Substitutions in a nanobody modelled against a Hanseniaspora protein

The target was an inhibitor I9 domain-containing protein from Hanseniaspora, possibly a single domain of it.

Target sequence: MSFAANDFKTILLTFKDSSAAETFKKQASKLNGEIVHEYSLIKGLAVKVPKSLNLDSLKDNKDHGIVHVEEDQEVKTST

Starting nanobody, numbered sequentially rather than by an antibody scheme: QVQLVESGGGLVQAGGSLRLSCAASGSISSFKLMGWYRQAPGKQRELVAAILSSGRTAYADSVKGRFTLSRDNAKNTVYLQMNSLKPEDTAVYYCNVLGNNFYWGQGTQVTVSS

The predicted pose of the binder on its target:
Amino acid sequence: MSFAANDFKTILLTFKDSSAAETFKKQASKLNGEIVHEYSLIKGLAVKVPKSLNLDSLKDNKDHGIVHVEEDQEVKTST
Amino acid sequence: QVQLVESGGGLVQAGGSLRLSCAASGSISSFKLMGWYRQAPGKQRELVAAILSSGRTAYADSVKGRFTLSRDNAKNTVYLQMNSLKPEDTAVYYCNVLGNNFYWGQGTQVTVSS
């Protein structure tokens, strides 16, 4: 296991409706993305995408119907 | 590594209540989602309830009004309060956490007798 080997990150996208989520799922390869899991109840997709992907551009593209992007944020433990 | 430990399952009569717990063993510094899936024999695993890092919650229509999800971030624990249980709620319940990876518990059996 190498701490430098992973060029991908997992994000959780939530969509305005199920149709938008399905459409995005079919187009995920255009972003070099891999659908990791479907959270149909929340109209969401967990997607493994390149770290270089511009998430602001993804959120701004209204054709995707993305409502929110959840991503890991590093949180320091504090007492 | 991170382990998810479910507890609280068991046998209960219809109309009864159970509270499931899912605790992370070790430290999970952030989550995108924590939730519960269930799987009855011969059926696909289905998402029952989820809470997002934003605080938003969602419930399957079949459990709305009966199940309540809560989260204790200080303990890295999520709870599923299940009230007014029905035989169709019988399943193995799996905790799921989406953090830097997917983490799944081994499951806890819930059996609701009529």

All structures and effects on binding were computed predictions, not measurements.

The first mutant carried L98->Y in the binder's CDR3. The leucine had no assignable contacts, since the starting design could not be placed reliably on the target. The predicted consequence was impaired binding. The tyrosine variant also lacked a dependable placement, so no contacts explained the decline, and the starting design remained the incumbent.

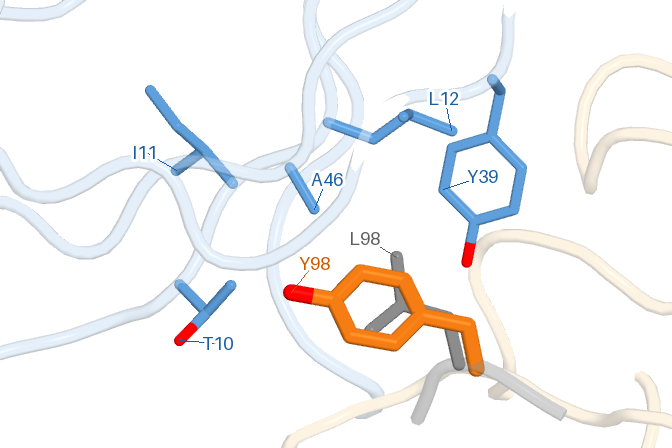
L98->Y near target T10, L12, Y39 and A46, with the old side chain in gray, the new one in orange and target residues in blue. Each close-up shows one of several predicted models, with close polar atoms joined by dashes; the discussion ignores those that don't recur across predictions.

The next mutant combined Y59->L in CDR2 with L98->I in CDR3, again at positions without established contacts. The binder bearing this pair was predicted to stick less well than the incumbent. Its orientation remained uncertain, and the loss of the aromatic ring could not be separated from the change in aliphatic branching.

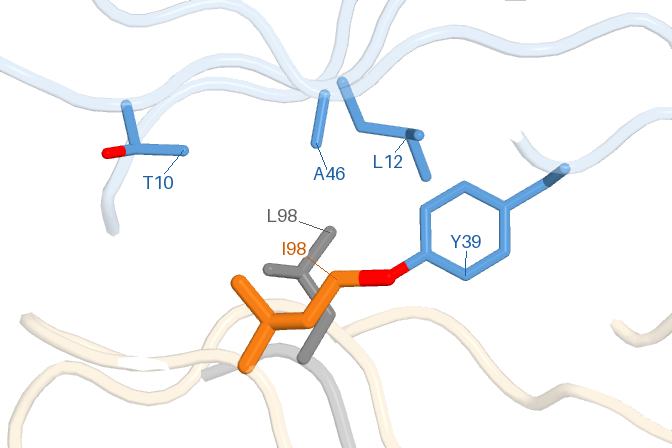
L98->I with target T10, L12, Y39 and A46.

K32->L in CDR1 was paired with S53->R in CDR2, neither original residue having a known partner. Predicted binding improved, and this mutant became the incumbent. A defined complex emerged, with binder L32 lying against target T10, I11, L12, E70, E71 and D72, and binder R53 hydrogen bonding to the backbone of target E71. Leucine probably suited the nonpolar parts of these strands better than a charged lysine, while arginine complemented the acidic surroundings. Their individual contributions were not resolved.

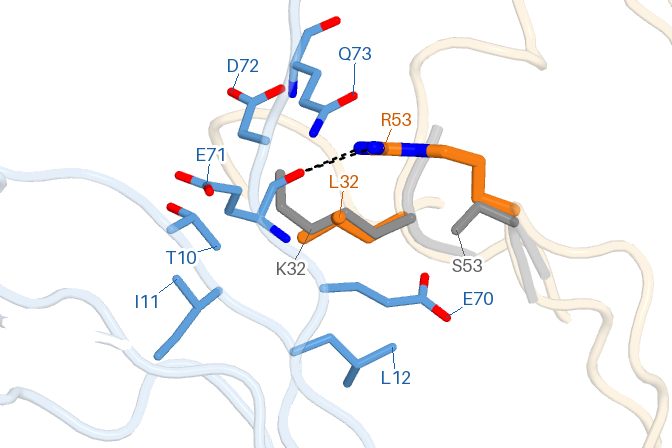
K32->L and S53->R with target T10 to L12 and E70 to Q73.

A58->F enlarged a CDR2 residue that rested against target L41. Modelled binding was essentially preserved, and the incumbent was kept. The phenylalanine lay on the neighbouring target I42 instead. Exchanging one hydrophobic partner for another in this loop apparently brought no net benefit.

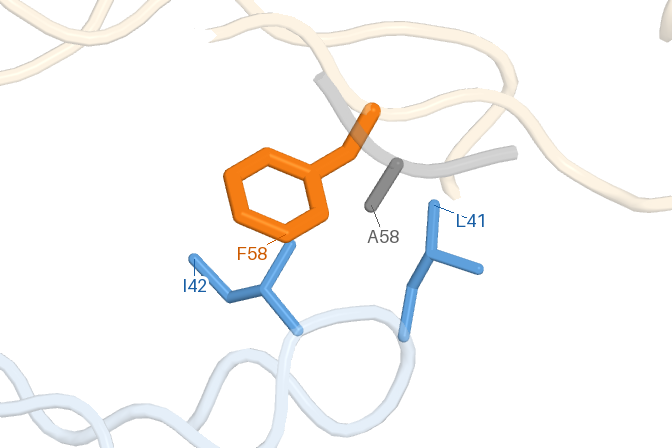
A58->F with target L41 and I42.

The binder was next changed by R53->S and N101->R. R53 had hydrogen bonded to the target's E71 backbone, and N101, in CDR3, to target K48. Weaker binding was predicted, and the pair was discarded. S53 hydrogen bonded to target E70, but R101 found no stable partner. Elsewhere, binder S30 gained contact with target D72, while binder N100 lost its backbone hydrogen bond to target T10. Placing a positive charge near K48 and removing one from the acidic patch could each have contributed.

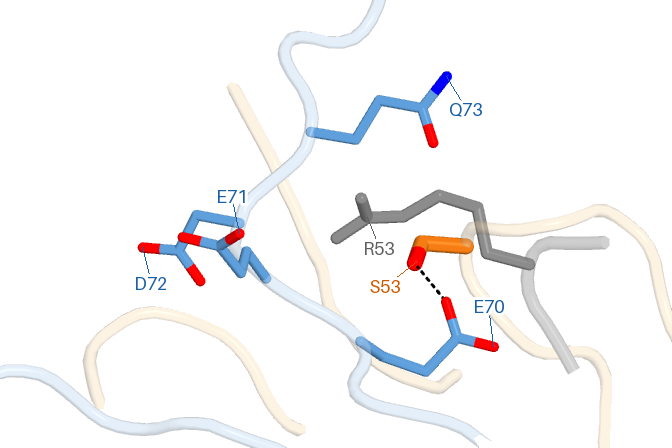
R53->S with target E70, E71, D72 and Q73.

L33->W replaced a CDR1 leucine that packed against target L12 and Y39. The binder bearing it was predicted to stick far less well than the incumbent, and no reliable complex was obtained. Because this substitution was made alone, the loss could be assigned to it. The indole was probably too large for the space beside those target side chains.

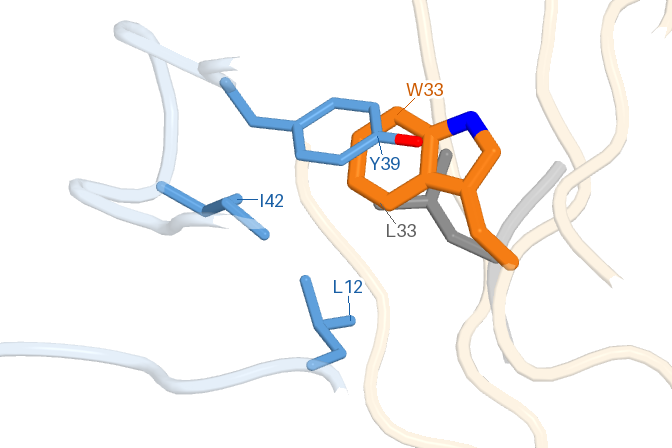
L33->W with target L12, Y39 and I42.

S54->R altered a CDR2 serine that only grazed target E70. Predicted binding was largely unaffected, and the incumbent stood. The arginine lay against target H68 and E70, but the hydrogen bond between binder N101 and target K48 disappeared. The gain and the loss may have offset each other.

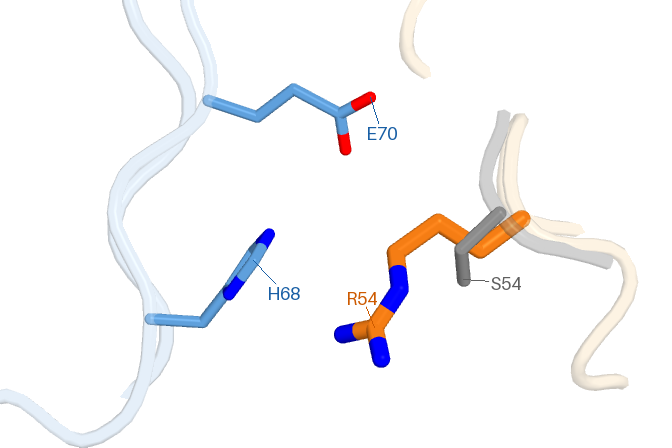
S54->R with target H68 and E70.

Another mutant joined S54->R with L98->Y and G99->A. In the incumbent, L98 packed against target T10, L12, Y39 and A46, whereas S54 lightly brushed target E70, and G99 target T10 and D72. Modelled binding was greatly diminished, and the binder's position became indeterminate. Since S54->R alone had been neutral, the CDR3 substitutions were the likelier cause. A bulky, partly polar tyrosine may have fitted poorly in the leucine's site, consistent with its earlier result, although G99->A could not be excluded.

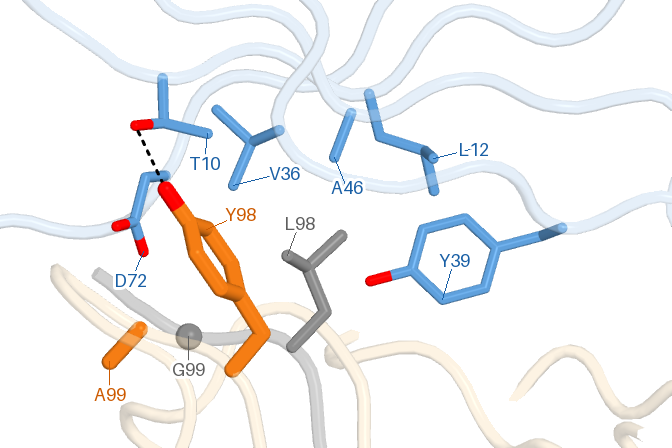
L98->Y and G99->A with target T10, L12, Y39, A46 and D72.

The substitutions Y59->S, G99->F and N101->P were then made together. Y59 had marginal contact with target L41, G99 was similarly peripheral to target T10 and D72, and N101 hydrogen bonded to target K48. The predicted result was impaired binding, with no trustworthy arrangement of the chains. Proline could not have reproduced the asparagine's side-chain hydrogen bond and may have distorted CDR3, but no single substitution could be blamed.

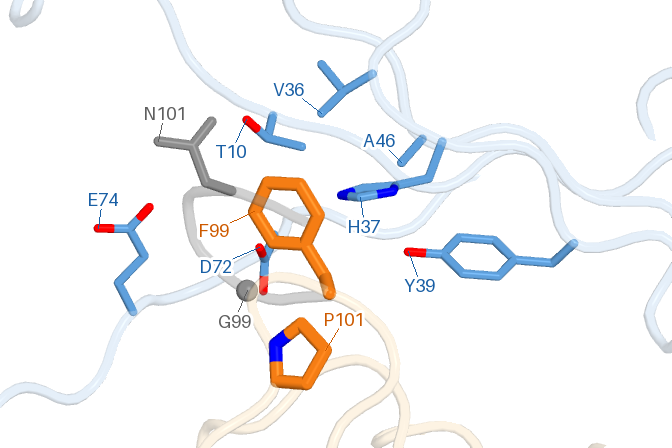
G99->F and N101->P with target T10, H37, Y39, A46 and D72.

L32->Y, L98->M and G99->R were combined next. L32 had covered target T10 to L12 and E70 to D72, L98 had lain on target T10, L12, Y39 and A46, and G99 had sat at the margin of the interface. This binder was expected to stick less well than the incumbent and could not be positioned with confidence. Changing both leucines at once plausibly disrupted the close packing around target L12, although the arginine's effect was unknown.

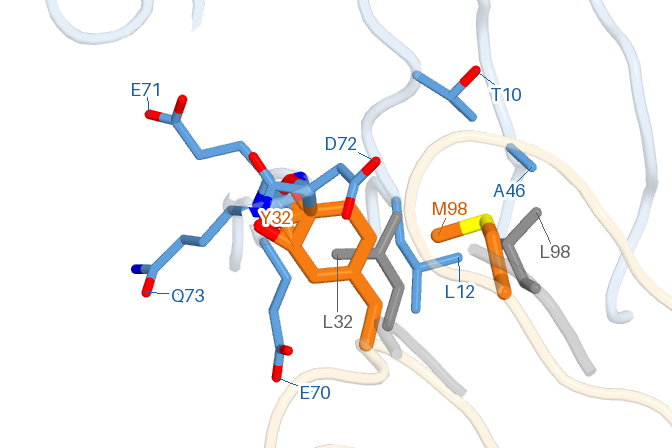
L32->Y and L98->M with target T10, L12, A46 and E70 to Q73.

A further mutant contained L52->V in CDR2 with L98->N and N100->S in CDR3. L52 had skimmed target L12 and I42, L98 had occupied its site by target L12 and Y39, and the N100 backbone had hydrogen bonded to target T10. Predicted binding suffered, and the complex was no longer well defined. A polar amide in the largely hydrophobic site of L98 was a plausible cause, since serine could in principle have retained the backbone bond.

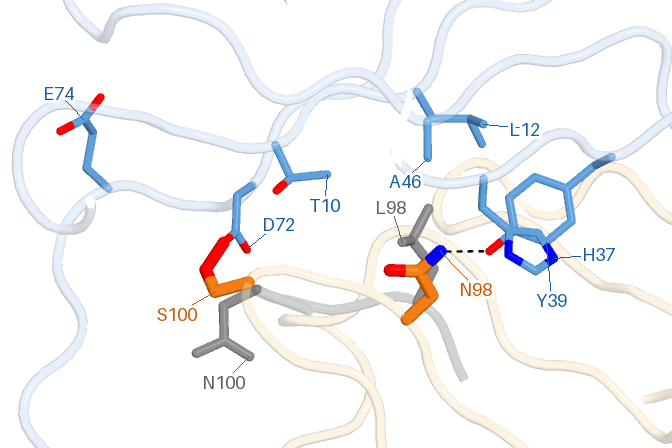
L98->N and N100->S with target T10, L12, Y39, A46 and D72.

F102->V shortened a CDR3 side chain that packed against target H37 and Y39. Modelled binding was greatly enhanced, and this mutant became the incumbent. The valine kept the contact with H37 but no longer reached Y39, so added contact at this position did not explain the gain. The phenyl ring may have crowded this strand, with the smaller residue allowing CDR3 to settle more favorably.

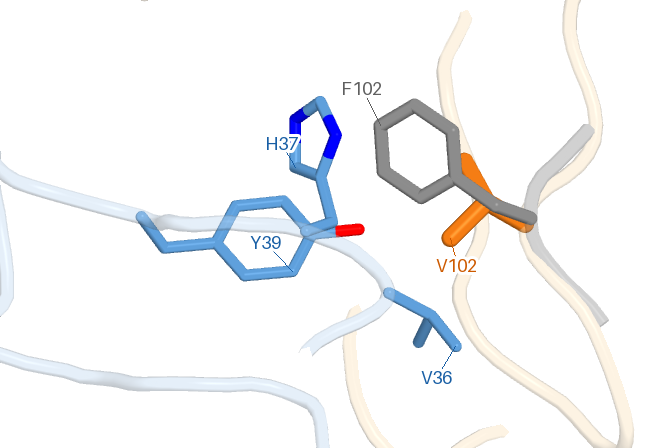
F102->V with target V36, H37 and Y39.

The new incumbent was changed by L52->T, at the CDR2 position that lightly touched target L12 and I42. No net effect on binding was predicted, and leucine was retained. The threonine made only faint contact with those residues and with target E70. Binder R56 gained packing and a hydrogen bond with target T14, while binder R53 lost the packing and salt bridge it had been making with target E70. These changes appeared to balance.

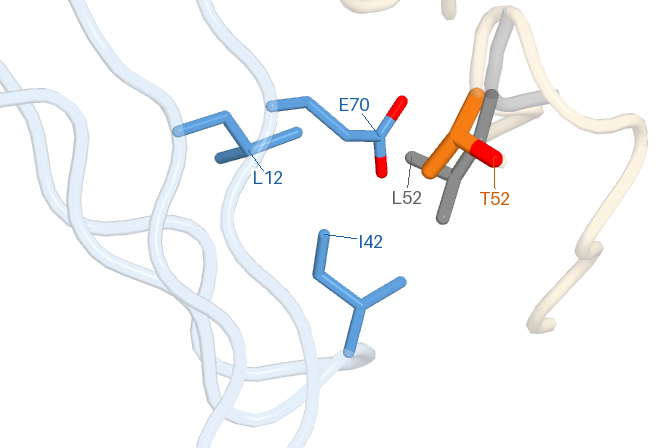
L52->T with target L12, I42 and E70.

L32->S, L33->F and N101->D were introduced together. The CDR1 leucines had packed on either side of target L12, with L32 extending to target E70 through D72 and L33 to target Y39, while N101 had hydrogen bonded to target K48. The resulting binder was predicted to stick far less well than the incumbent, and its placement was unreliable. Serine removed nonpolar surface, and phenylalanine added a ring where tryptophan had fared badly. Either could have masked a benefit from placing aspartate near K48.

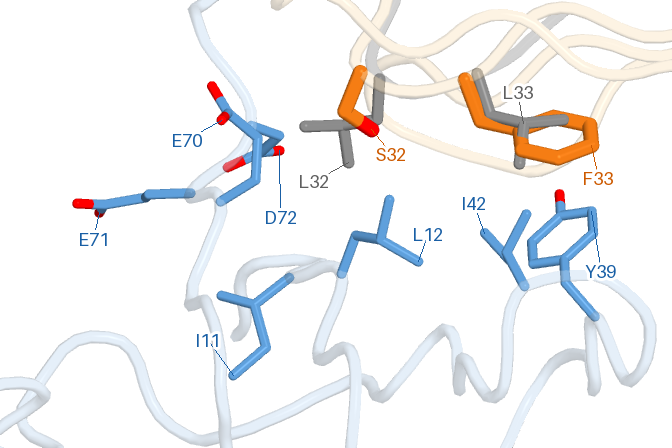
L32->S and L33->F with target I11, L12, Y39 and E70 to D72.

The next combination was L32->M, A58->Y and L98->M. In the incumbent, L32 spanned target T10 to L12 and E70 to D72, A58 touched target L41, and L98 lay on target L12, Y39 and A46. Predicted binding suffered severely, although a defined complex persisted. Each methionine kept the leucine's other partners but lost target L12, and Y58 shifted to target I42. Because phenylalanine at position 58 had made the same shift harmlessly, the lost packing on L12 was the likelier explanation. Unbranched methionine apparently filled these sites less well than leucine.

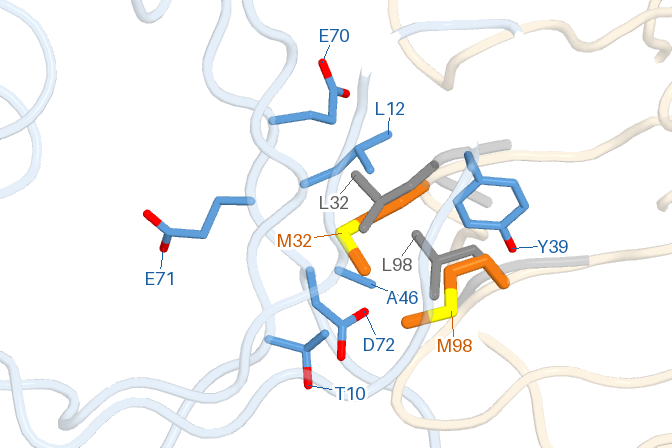
L32->M and L98->M with target T10, L12, Y39, A46 and E70 to D72.

N96->H, G99->I and N101->E were combined in CDR3. N96 had hydrogen bonded to target Y39 and N101 to target K48, while G99 had slight contact with target T10 and D72. Modelled binding was enhanced, and this mutant replaced the incumbent. H96 kept the hydrogen bond and added packing against target H37 and Y39, E101 formed a salt bridge with target K48, and I99 only grazed target T10. Elsewhere, binder S30 met target D72 and binder L52 settled onto target L12 and I42, whereas binder L32 left D72 and binder R53 lost its packing and salt bridge with target E70. The added ring contacts and charge pair probably helped, but no substitution was tested alone.

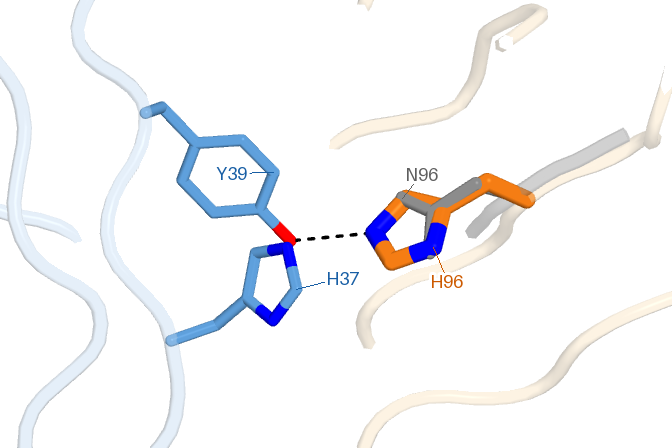
N96->H with target H37 and Y39.

This mutant was the best design overall, carrying K32->L, S53->R, N96->H, G99->I, N101->E and F102->V. It had a confidently modelled interface and was predicted to bind far better than the starting nanobody.

Final sequence: QVQLVESGGGLVQAGGSLRLSCAASGSISSFLLMGWYRQAPGKQRELVAAILRSGRTAYADSVKGRFTLSRDNAKNTVYLQMNSLKPEDTAVYYCHVLINEVYWGQGTQVTVSS

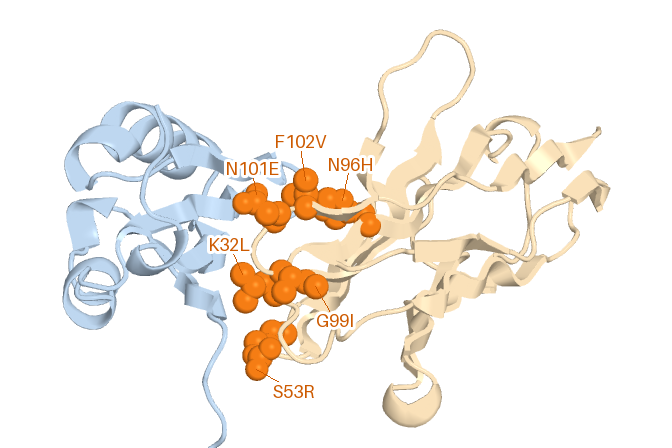
The final complex, with the target in pale blue, the binder in pale orange and side chains differing from the start as orange spheres.

Overall, the predictions favored branched aliphatic packing around target L12, supplied by binder L32, L33 and L98. Beside target H37 and Y39, they favored a compact valine at binder position 102 and, as part of a combination, a histidine at 96 that could both pack and hydrogen bond. An acidic residue at 101 complemented target K48. Hydrogen bonds from binder Y37 to target H37, binder S54 to target E70 and the binder N100 backbone to target T10 supported this core, while binder L47 and A58 covered target L41. Binder positions 52, 54 and 58 each tolerated a substitution without gain, and R53 was retained without a steady contact in the final model. The predictions argued against aromatic bulk at 33, 98 and 102 and, on the weaker evidence of combined mutants, against methionine or polar residues at 32 and 98 and a positive charge facing target K48.